# Designing a minibinder for a DUF6508 domain-containing protein

The target is a DUF6508 domain-containing protein from Lapidilactobacillus mulanensis.

Target sequence: MMAKYESITKYIPLIENGNFGDWAPLKVDSDDVTQLPYVDYSDLIMDFLRDFYAYMMASAPFLRDYQVILAKYLGAGWNIDRLPNVDVTSANEELTLALIMTVLRADRFAEGTLLHFLKNGRILAWLKHLQELDVQK

Starting binder: MTPIELYREYRFKLSQVLQNKKENPEEIYEKIKEKVGIDPFDFEPFDKEETRKVLEVVSEIYKSL

Co-folded model of the target and the binder:
Amino acid sequence: MMAKYESITKYIPLIENGNFGDWAPLKVDSDDVTQLPYVDYSDLIMDFLRDFYAYMMASAPFLRDYQVILAKYLGAGWNIDRLPNVDVTSANEELTLALIMTVLRADRFAEGTLLHFLKNGRILAWLKHLQELDVQK
Amino acid sequence: MTPIELYREYRFKLSQVLQNKKENPEEIYEKIKEKVGIDPFDFEPFDKEETRKVLEVVSEIYKSL
């Protein structure tokens, strides 16, 4: 039997050793700004995003309500800055997946959010916890 | 273009639009939604057809910057 989260937890060793991407710089041509800074994510991270959304669509459609899930476990006053401090050692599947989803969605509004959570080790830790939950079944 | 290449272009242009426009991000998402009939926040980002539709509208906004 395949592991429940394997399509996304397979990225654990790749994320541990991989290049996430980097900030592409501001560009100015003459006196016009032609490009504001953005994160140019690596192919590894783009593949992870594709597979995470595929997992959500196929197996975890409840993640469309990730904000409701976070409010349930963390309270209505949660915000992105507090998520690195969430203790996941006793977290269930629902909270753990919602943490990842929240960061992925926040990156669409605040450039660099996902890069920050990749660099601070939280994405990796949340994926490892999913793997641990699967083994403990 | 592959679905990943389309999504990269969408992400780039949307990021430029959101950073350049002083409007509330939700207002920008509503404009896109009205034009394509798809919620740009909730669409399947690697579905080729949905991504192409959203990218087309975002590209028009991006060109107007």
């Amino acid at each position: 039997m395949m592991a429940k989260y394997e399509s996304i937890t397979k990225y654990i060793p790749l994320i541990e050793n991989g290049n996430f991407g980097d900030w592409a710089p501001l560009k100015v041509d003459s006196d016009d700004v032609t490009q504001l800074p953005y994160v140019d994510y690596s192919d590894l991270i783009m593949d992870f995003l594709r597979d995470f959304y595929a997992y959500m669509m196929a197996s975890a459609p409840f993640l469309r309500d990730y904000q409701v899930i976070l409010a349930k476990y963390l309270g209505a006053g949660w915000n992105i800055d507090r998520l690195p401090n969430v203790d996941v050692t006793s977290a269930n599947e629902e909270l753990t997946l919602a943490l990842i989803m929240t960061v992925l969605r926040a990156d669409r509004f605040a450039e660099g959010t996902l890069l920050h959570f990749l660099k601070n080790g939280r994405i990796l830790a949340w994926l490892k916890h999913l793997q641990e939950l699967d083994v403990q079944k | 273009m592959t679905p990943i290449e389309l999504y990269r272009e969408y992400r780039f242009k949307l990021s430029q639009v959101l950073q350049n426009k002083k409007e509330n991000p939700e207002e920008i998402y509503e404009k896109i939604k009205e034009k394509v009939g798809i919620d740009p926040f909730d669409f399947e980002p690697f579905d080729k057809e949905e991504t192409r539709k959203v990218l087309e509208v975002v590209s028009e906004i991006y060109k107007s910057l």

All structures and changes in binding described here are computed, and none has been measured.

## The binder's first helix and interface loop

The first candidate, R8E/D42F, is predicted to impair binding relative to the starting design. Binder Arg8, in helix 1, forms salt bridges with target Asp40 and Asp43 and hydrogen bonds to the nearby backbone. Glutamate loses these and puts a negative charge beside Asp43. In the binder's loop, Phe42 trades a salt bridge with target Arg105 for broad packing that includes Met56, Tyr66 and Met101. The charge reversal may outweigh that packing, though the two effects cannot be separated.

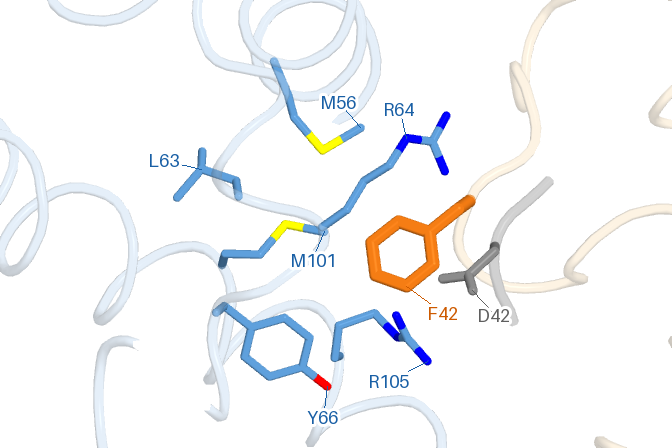
D42F is shown with the old side chain in gray, the new one in orange, and target Met56, Leu63, Arg64, Tyr66, Met101 and Arg105 in blue. Only one of the repeated predictions is pictured each time, with dashes for its possible hydrogen bonds; the text counts only contacts that most of the models share.

On its own, S15H in helix 1 is predicted to impair binding. Binder Ser15 hydrogen bonds to target Glu111. Histidine instead rests against target Tyr38 and Glu111 and bonds to the backbone of Pro37, while binder Gln19 loses its own bond to that backbone. A small hydroxyl probably fits here better than a ring that competes with a neighbor.

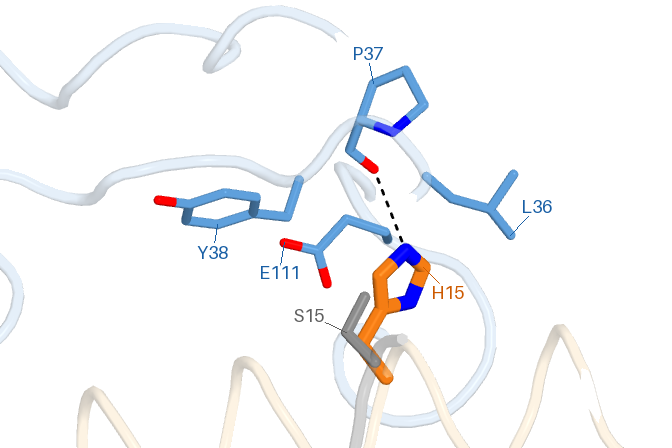
S15H is shown with target Leu36, Pro37, Tyr38 and Glu111.

R11K/F46Y is predicted to impair binding severely. In the starting binder, Arg11 of helix 1 lies against target Tyr41 and pairs with Asp107, while the loop's Phe46 contacts target Leu49 and Arg50. The candidate cannot be placed reliably on the target, so there are no new contacts to interpret. Lysine keeps the charge but lacks arginine's flat guanidinium group, which is one possible cause.

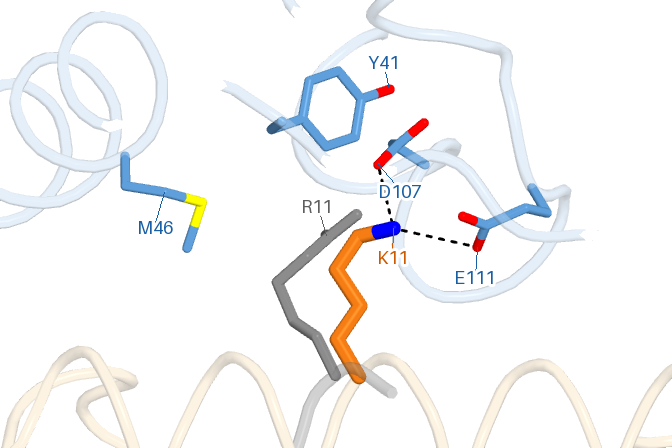
R11K is shown among target Tyr41, Met46, Asp107 and Glu111.

With Q16Y/P45M, the prediction is a large impairment of binding. Binder Gln16, in helix 1, touches target Leu36 and hydrogen bonds to its backbone, and Pro45 in the binder's loop sits against target Tyr53. No dependable model of the new complex emerges. Losing the amide or losing proline's restraint on the loop could each contribute.

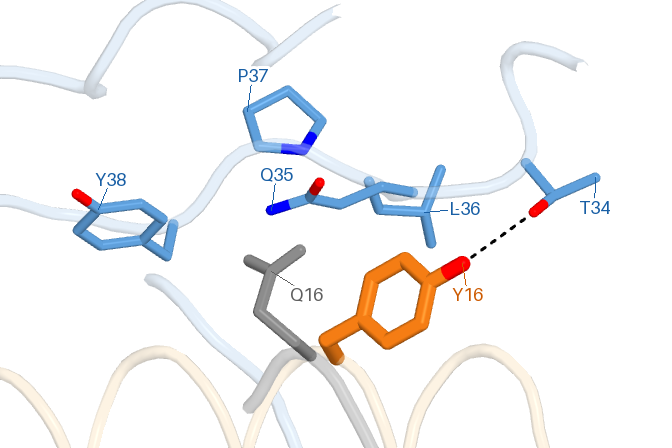
Q16Y is shown beside the target stretch from Thr34 to Tyr38.

The pair L18R/F46Y is predicted to impair binding. Binder Leu18, in helix 1, only grazes target Arg108 and Phe109, whereas arginine packs against both, bonds to their backbones and pairs with Glu111. Binder Tyr46 keeps target Arg50 but exchanges Leu49 for packing and a backbone hydrogen bond at Met46. These added contacts do not explain the result, although burying polar groups may cost more than their bonds return.

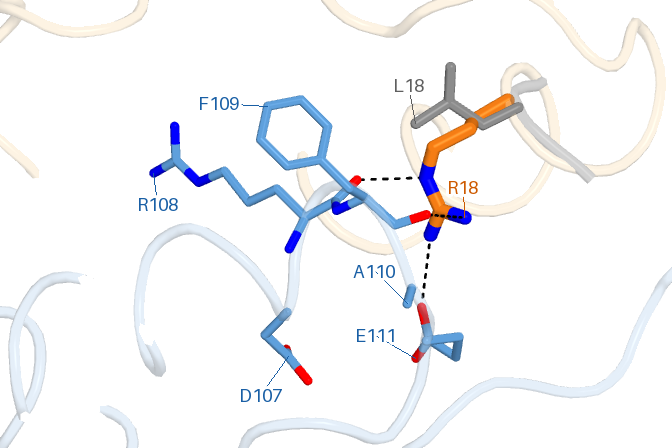
L18R is shown beside target residues Asp107 through Glu111.

I4R/N20S, both in helix 1, is predicted to impair binding, so the starting sequence remains the best design so far. Binder Ile4 leans on target Arg50. Arginine in its place reaches target Asp43 and Asp47 but also brings a positive charge close to Arg50, which may cancel the benefit of the salt bridges. Binder position 20 only brushes target Leu36 with either side chain.

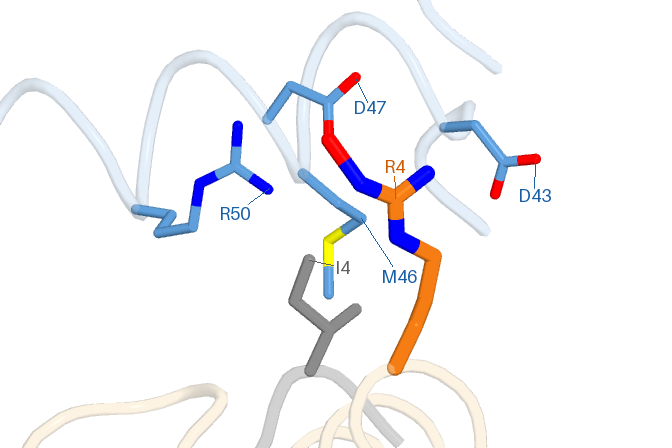
I4R is shown with target Asp43, Met46, Asp47 and Arg50.

## Around target Leu36, Arg105 and Glu111

Q19R/E44N is predicted to improve binding and becomes the best design so far. In helix 1, binder Arg19 keeps glutamine's contact with target Leu36 and its bond to the Pro37 backbone, and also reaches Glu111, an acidic partner suited to a long, positive side chain. In the loop, binder Asn44 touches target Met57 just as glutamate does. Binder Tyr7 and Leu18 also gain packing against target Leu49 and Phe109, respectively. Either replacement could contribute, and both are carried forward.

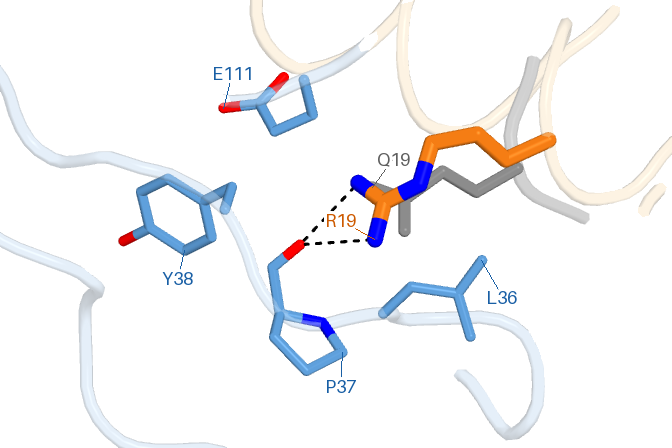
Q19R is shown with target Leu36, Pro37, Tyr38 and Glu111.

On this background, Q16Y/Y29F is predicted to impair binding greatly. Binder Tyr16 still touches target Gln35 but loses glutamine's packing and backbone bond at Leu36. In helix 2, binder Phe29 gives up tyrosine's marginal contact with target Phe109. Some new contacts form elsewhere, but binder Ser15 loses its bond to target Glu111, and the packing just gained by binder Tyr7 and Leu18 disappears. Both candidates containing Q16Y fare badly, which suggests that the glutamine matters.

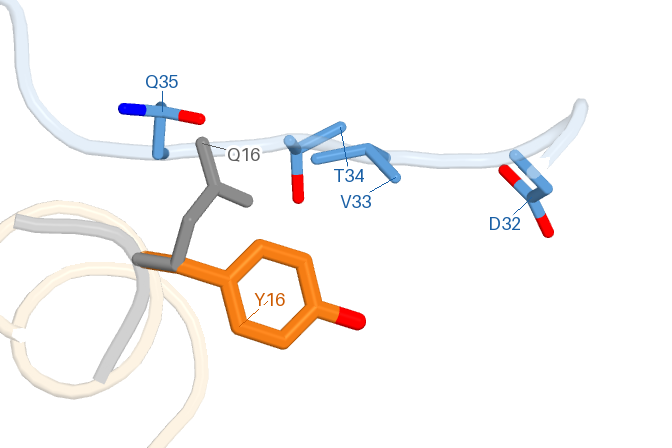
Q16Y is shown near target Asp32, Val33, Thr34 and Gln35, with the old binder laid onto the new pose.

For N24D/F41K, binding is predicted to improve, and both loop replacements join the best design so far. Binder position 24 has no lasting contact with the target before or after. Binder position 41 bonds to target Arg105 through its own backbone with either side chain. The contacts therefore leave the gain unexplained.

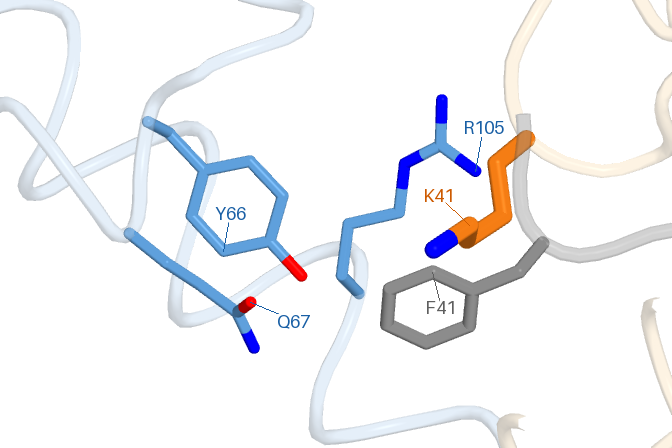
F41K is shown with target Tyr66, Gln67 and Arg105.

R19Q/Y62F is predicted to impair binding. At this stage binder Arg19 forms a salt bridge with target Glu111 and also touches Phe109, while glutamine retains only the Leu36 and Pro37 contacts. In helix 3, binder Tyr62 meets target Val33, and phenylalanine does not hold that contact. The result fits a useful role for Arg19, although the loss at position 62 may share the blame.

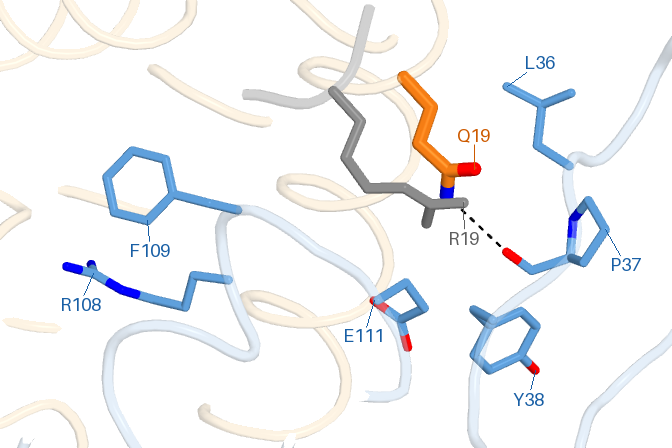
R19Q is shown with target Leu36, Pro37, Tyr38, Arg108, Phe109 and Glu111.

The candidate N20Q/V36K is predicted to improve binding and is carried forward. Binder Gln20, one methylene longer than asparagine, stays against target Leu36 and adds a hydrogen bond to the backbone of Thr34. Binder position 36, in helix 2, makes no persistent target contact either way, and binder Arg11 loses a bond to the backbone of target Val39. The extra reach of Gln20 is a plausible explanation, but it is not tested alone.

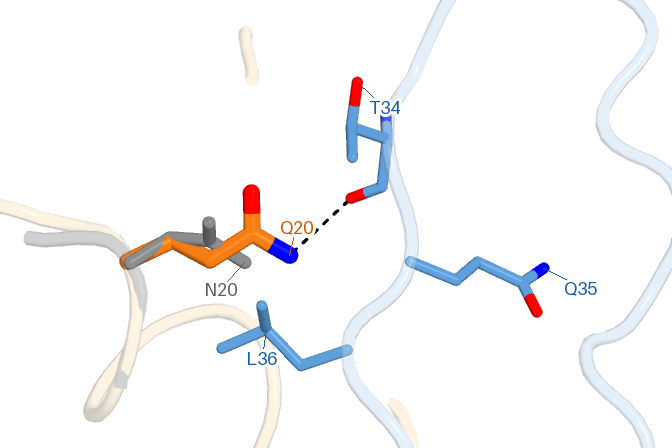
N20Q is shown beside target Thr34, Gln35 and Leu36.

R19M/K41Q is predicted to impair binding. Binder Met19 keeps only the contact with target Leu36, since its side chain can supply neither the hydrogen bond to Pro37 nor the salt bridge to Glu111. Binder Leu14, Ser15 and Leu18 also lose contacts at target Arg108 and Phe109. Because binder Gln41 preserves the backbone bond to target Arg105, position 19 looks the likelier cause.

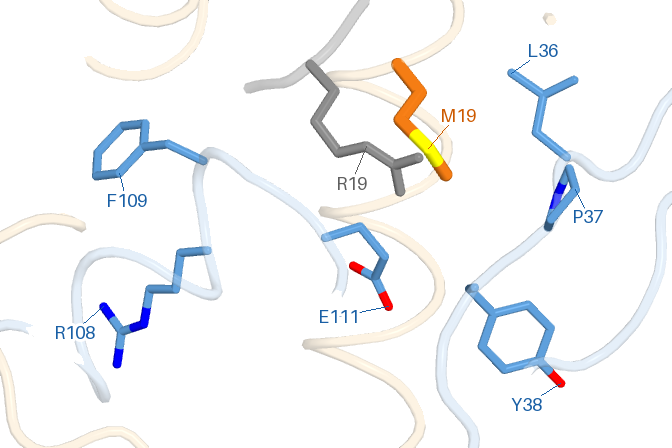
R19M is shown with target Leu36, Pro37, Tyr38, Arg108, Phe109 and Glu111.

## The binder's second helix and the loop facing target Tyr53

The single replacement K33H, in helix 2, is predicted to improve binding and gives the new best design so far. Neither lysine nor histidine stays in contact with the target. Elsewhere, binder Glu26, Tyr29 and Lys41 gain packing against target Phe109, Arg108 and Arg64, respectively, while helix 1 gives up some contacts with Arg108 and Phe109. The gain belongs to this replacement but appears indirect, perhaps through a change in how helix 2 sits.

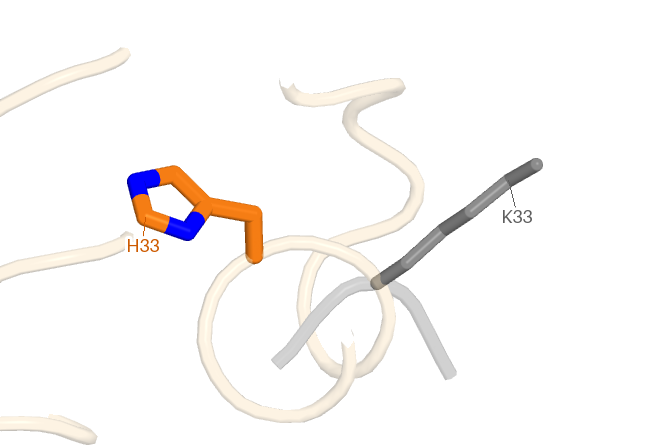
K33H is shown with no target residue close enough to be drawn.

P45F is predicted to impair binding sharply. Binder Pro45 touches target Tyr53, and phenylalanine extends that contact to Leu49 and Arg50. However, binder Tyr7 loses target Leu49, and binder Glu26 and Tyr29 lose their newly gained packing. The large ring may displace other parts of the binder, or the loop may need proline to hold its shape.

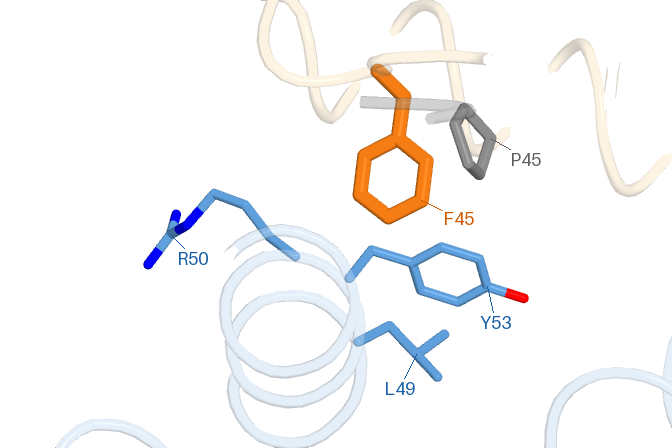
P45F is shown against target Leu49, Arg50 and Tyr53.

With P25F/K41E, the prediction is impaired binding. Binder position 25, in helix 2, contacts target Phe109 as either residue. Binder Lys41 lies along target Arg64 and pairs with Asp65, whereas glutamate turns to target Arg105 for a salt bridge and a backbone hydrogen bond. That may be a poorer exchange, or removing the proline may unsettle helix 2.

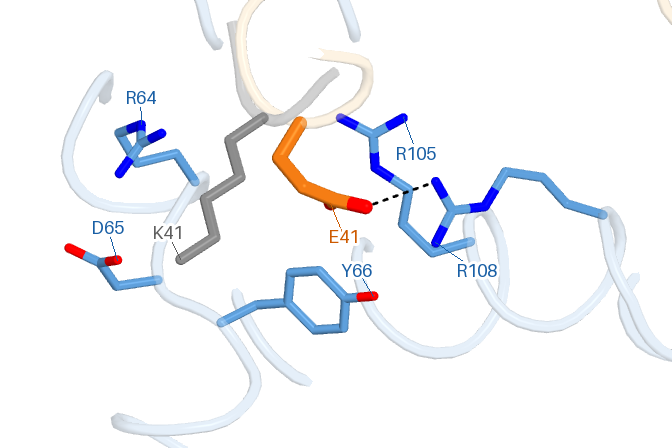
K41E is shown with target Arg64, Asp65, Tyr66, Arg105 and Arg108.

Two loop replacements, F43T/P45M, are together predicted to impair binding. Binder Phe43 only skims target Tyr53 and Met57, and threonine hydrogen bonds to Arg108 instead. Binder Met45 loses proline's contact with target Tyr53 and scarcely reaches Arg108. Binder Lys41, Asn44 and Phe46 also lose packing, which suggests that the loop as a whole sits less well.

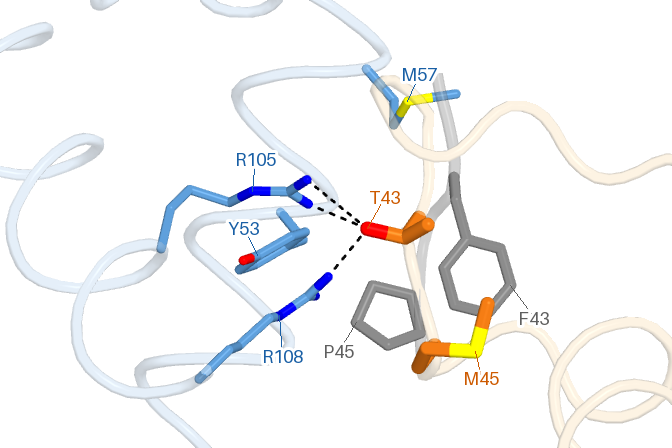
F43T/P45M is shown with target Tyr53, Met57, Arg105 and Arg108.

Q16N/F43L is predicted to impair binding by a wide margin. In helix 1, binder Asn16 keeps the bond to the backbone of target Leu36, but the shorter side chain loses packing against Gln35 and Leu36. Binder Leu43, like phenylalanine, makes only glancing contact, and binder Pro25, Glu26 and Tyr29 all come away from target Phe109. Glutamine's length may matter, and Phe43 may help support the binder's own shape.

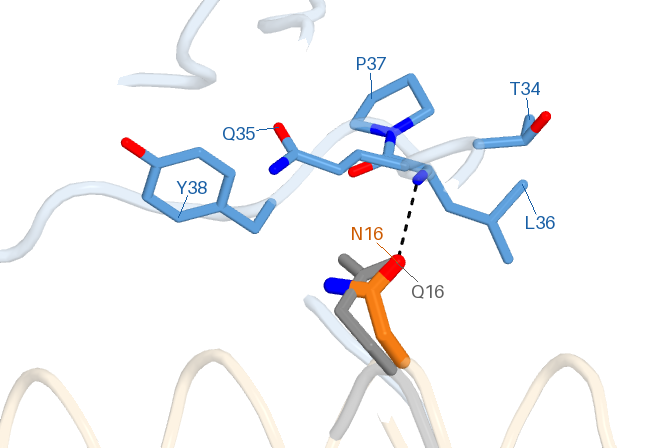
Q16N is shown beside the target stretch from Thr34 to Tyr38.

E26S/N44H is predicted to impair binding heavily. In helix 2, binder Ser26 does not maintain glutamate's contact with target Phe109. In the loop, binder His44 lies against target Tyr53, whereas asparagine meets Met57. The binder shifts on the target, and its Tyr7, Gln20 and Tyr29 lose contacts too, so the damage seems to spread well beyond the two replaced sites.

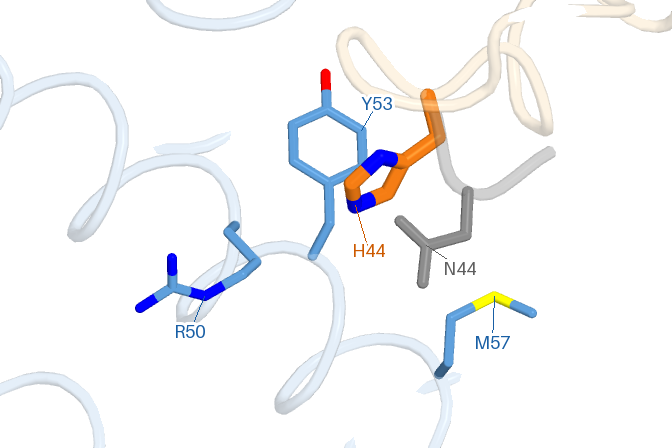
N44H is shown with target Arg50, Tyr53 and Met57.

## The whole interface

The best design overall carries Q19R/N20Q/N24D/K33H/V36K/F41K/E44N. It is predicted to bind far better than the starting design, and its interface is modelled with confidence.

Final sequence: MTPIELYREYRFKLSQVLRQKKEDPEEIYEKIHEKKGIDPKDFNPFDKEETRKVLEVVSEIYKSL

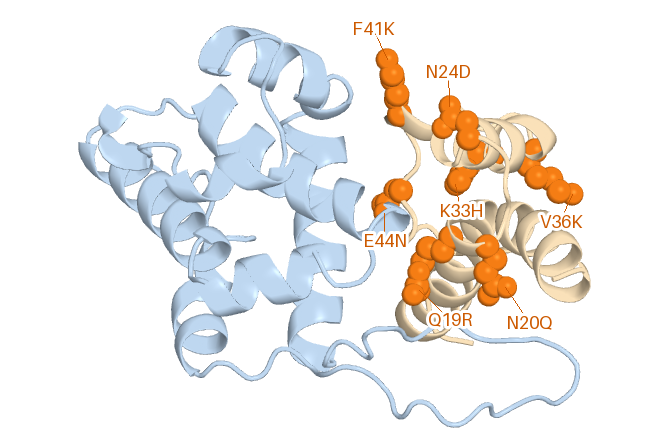
The final complex is shown with the target in pale blue, the binder in pale orange and the side chains that differ from the start as orange spheres.

The predictions favor a first helix that offers arginines to the target's acidic residues: binder Arg8 to Asp40 and Asp43, Arg11 to Asp107 and Glu111, and Arg19 to Glu111. Binder Ser15 adds a small hydrogen bond donor for Glu111. Glutamines at binder positions 16 and 20 are long enough both to pack against the target's Thr34 to Leu36 stretch and to bond to its backbone. Nonpolar and aromatic side chains complete this face, with binder Ile4 and Tyr7 on target Met46, Phe12 on Tyr38, and Leu18 on Phe109.

Beyond that helix, the favored design rests binder Pro25, Glu26 and Tyr29 on target Phe109, and Tyr62 on target Val33. Its loop pairs Lys41 with target Asp65, and Asp39 and Asp42 with target Arg64. It also sets compact Asn44 and Pro45 against target Met57 and Tyr53, and aromatic Phe46 against target Leu49, Arg50 and Tyr53. Binder His33 is favored even without a direct contact.

The clearest things to avoid, each tested alone, are histidine at binder position 15 and phenylalanine at 45. Paired replacements also argue, less directly, against placing like charges beside target Asp43 or Arg50, replacing binder Arg11, Gln16 or Arg19, and adding a hydroxyl to binder Phe46. Extra contacts at one site are a poor guide to predicted binding here, so judge each replacement by what happens across both helices and the loop.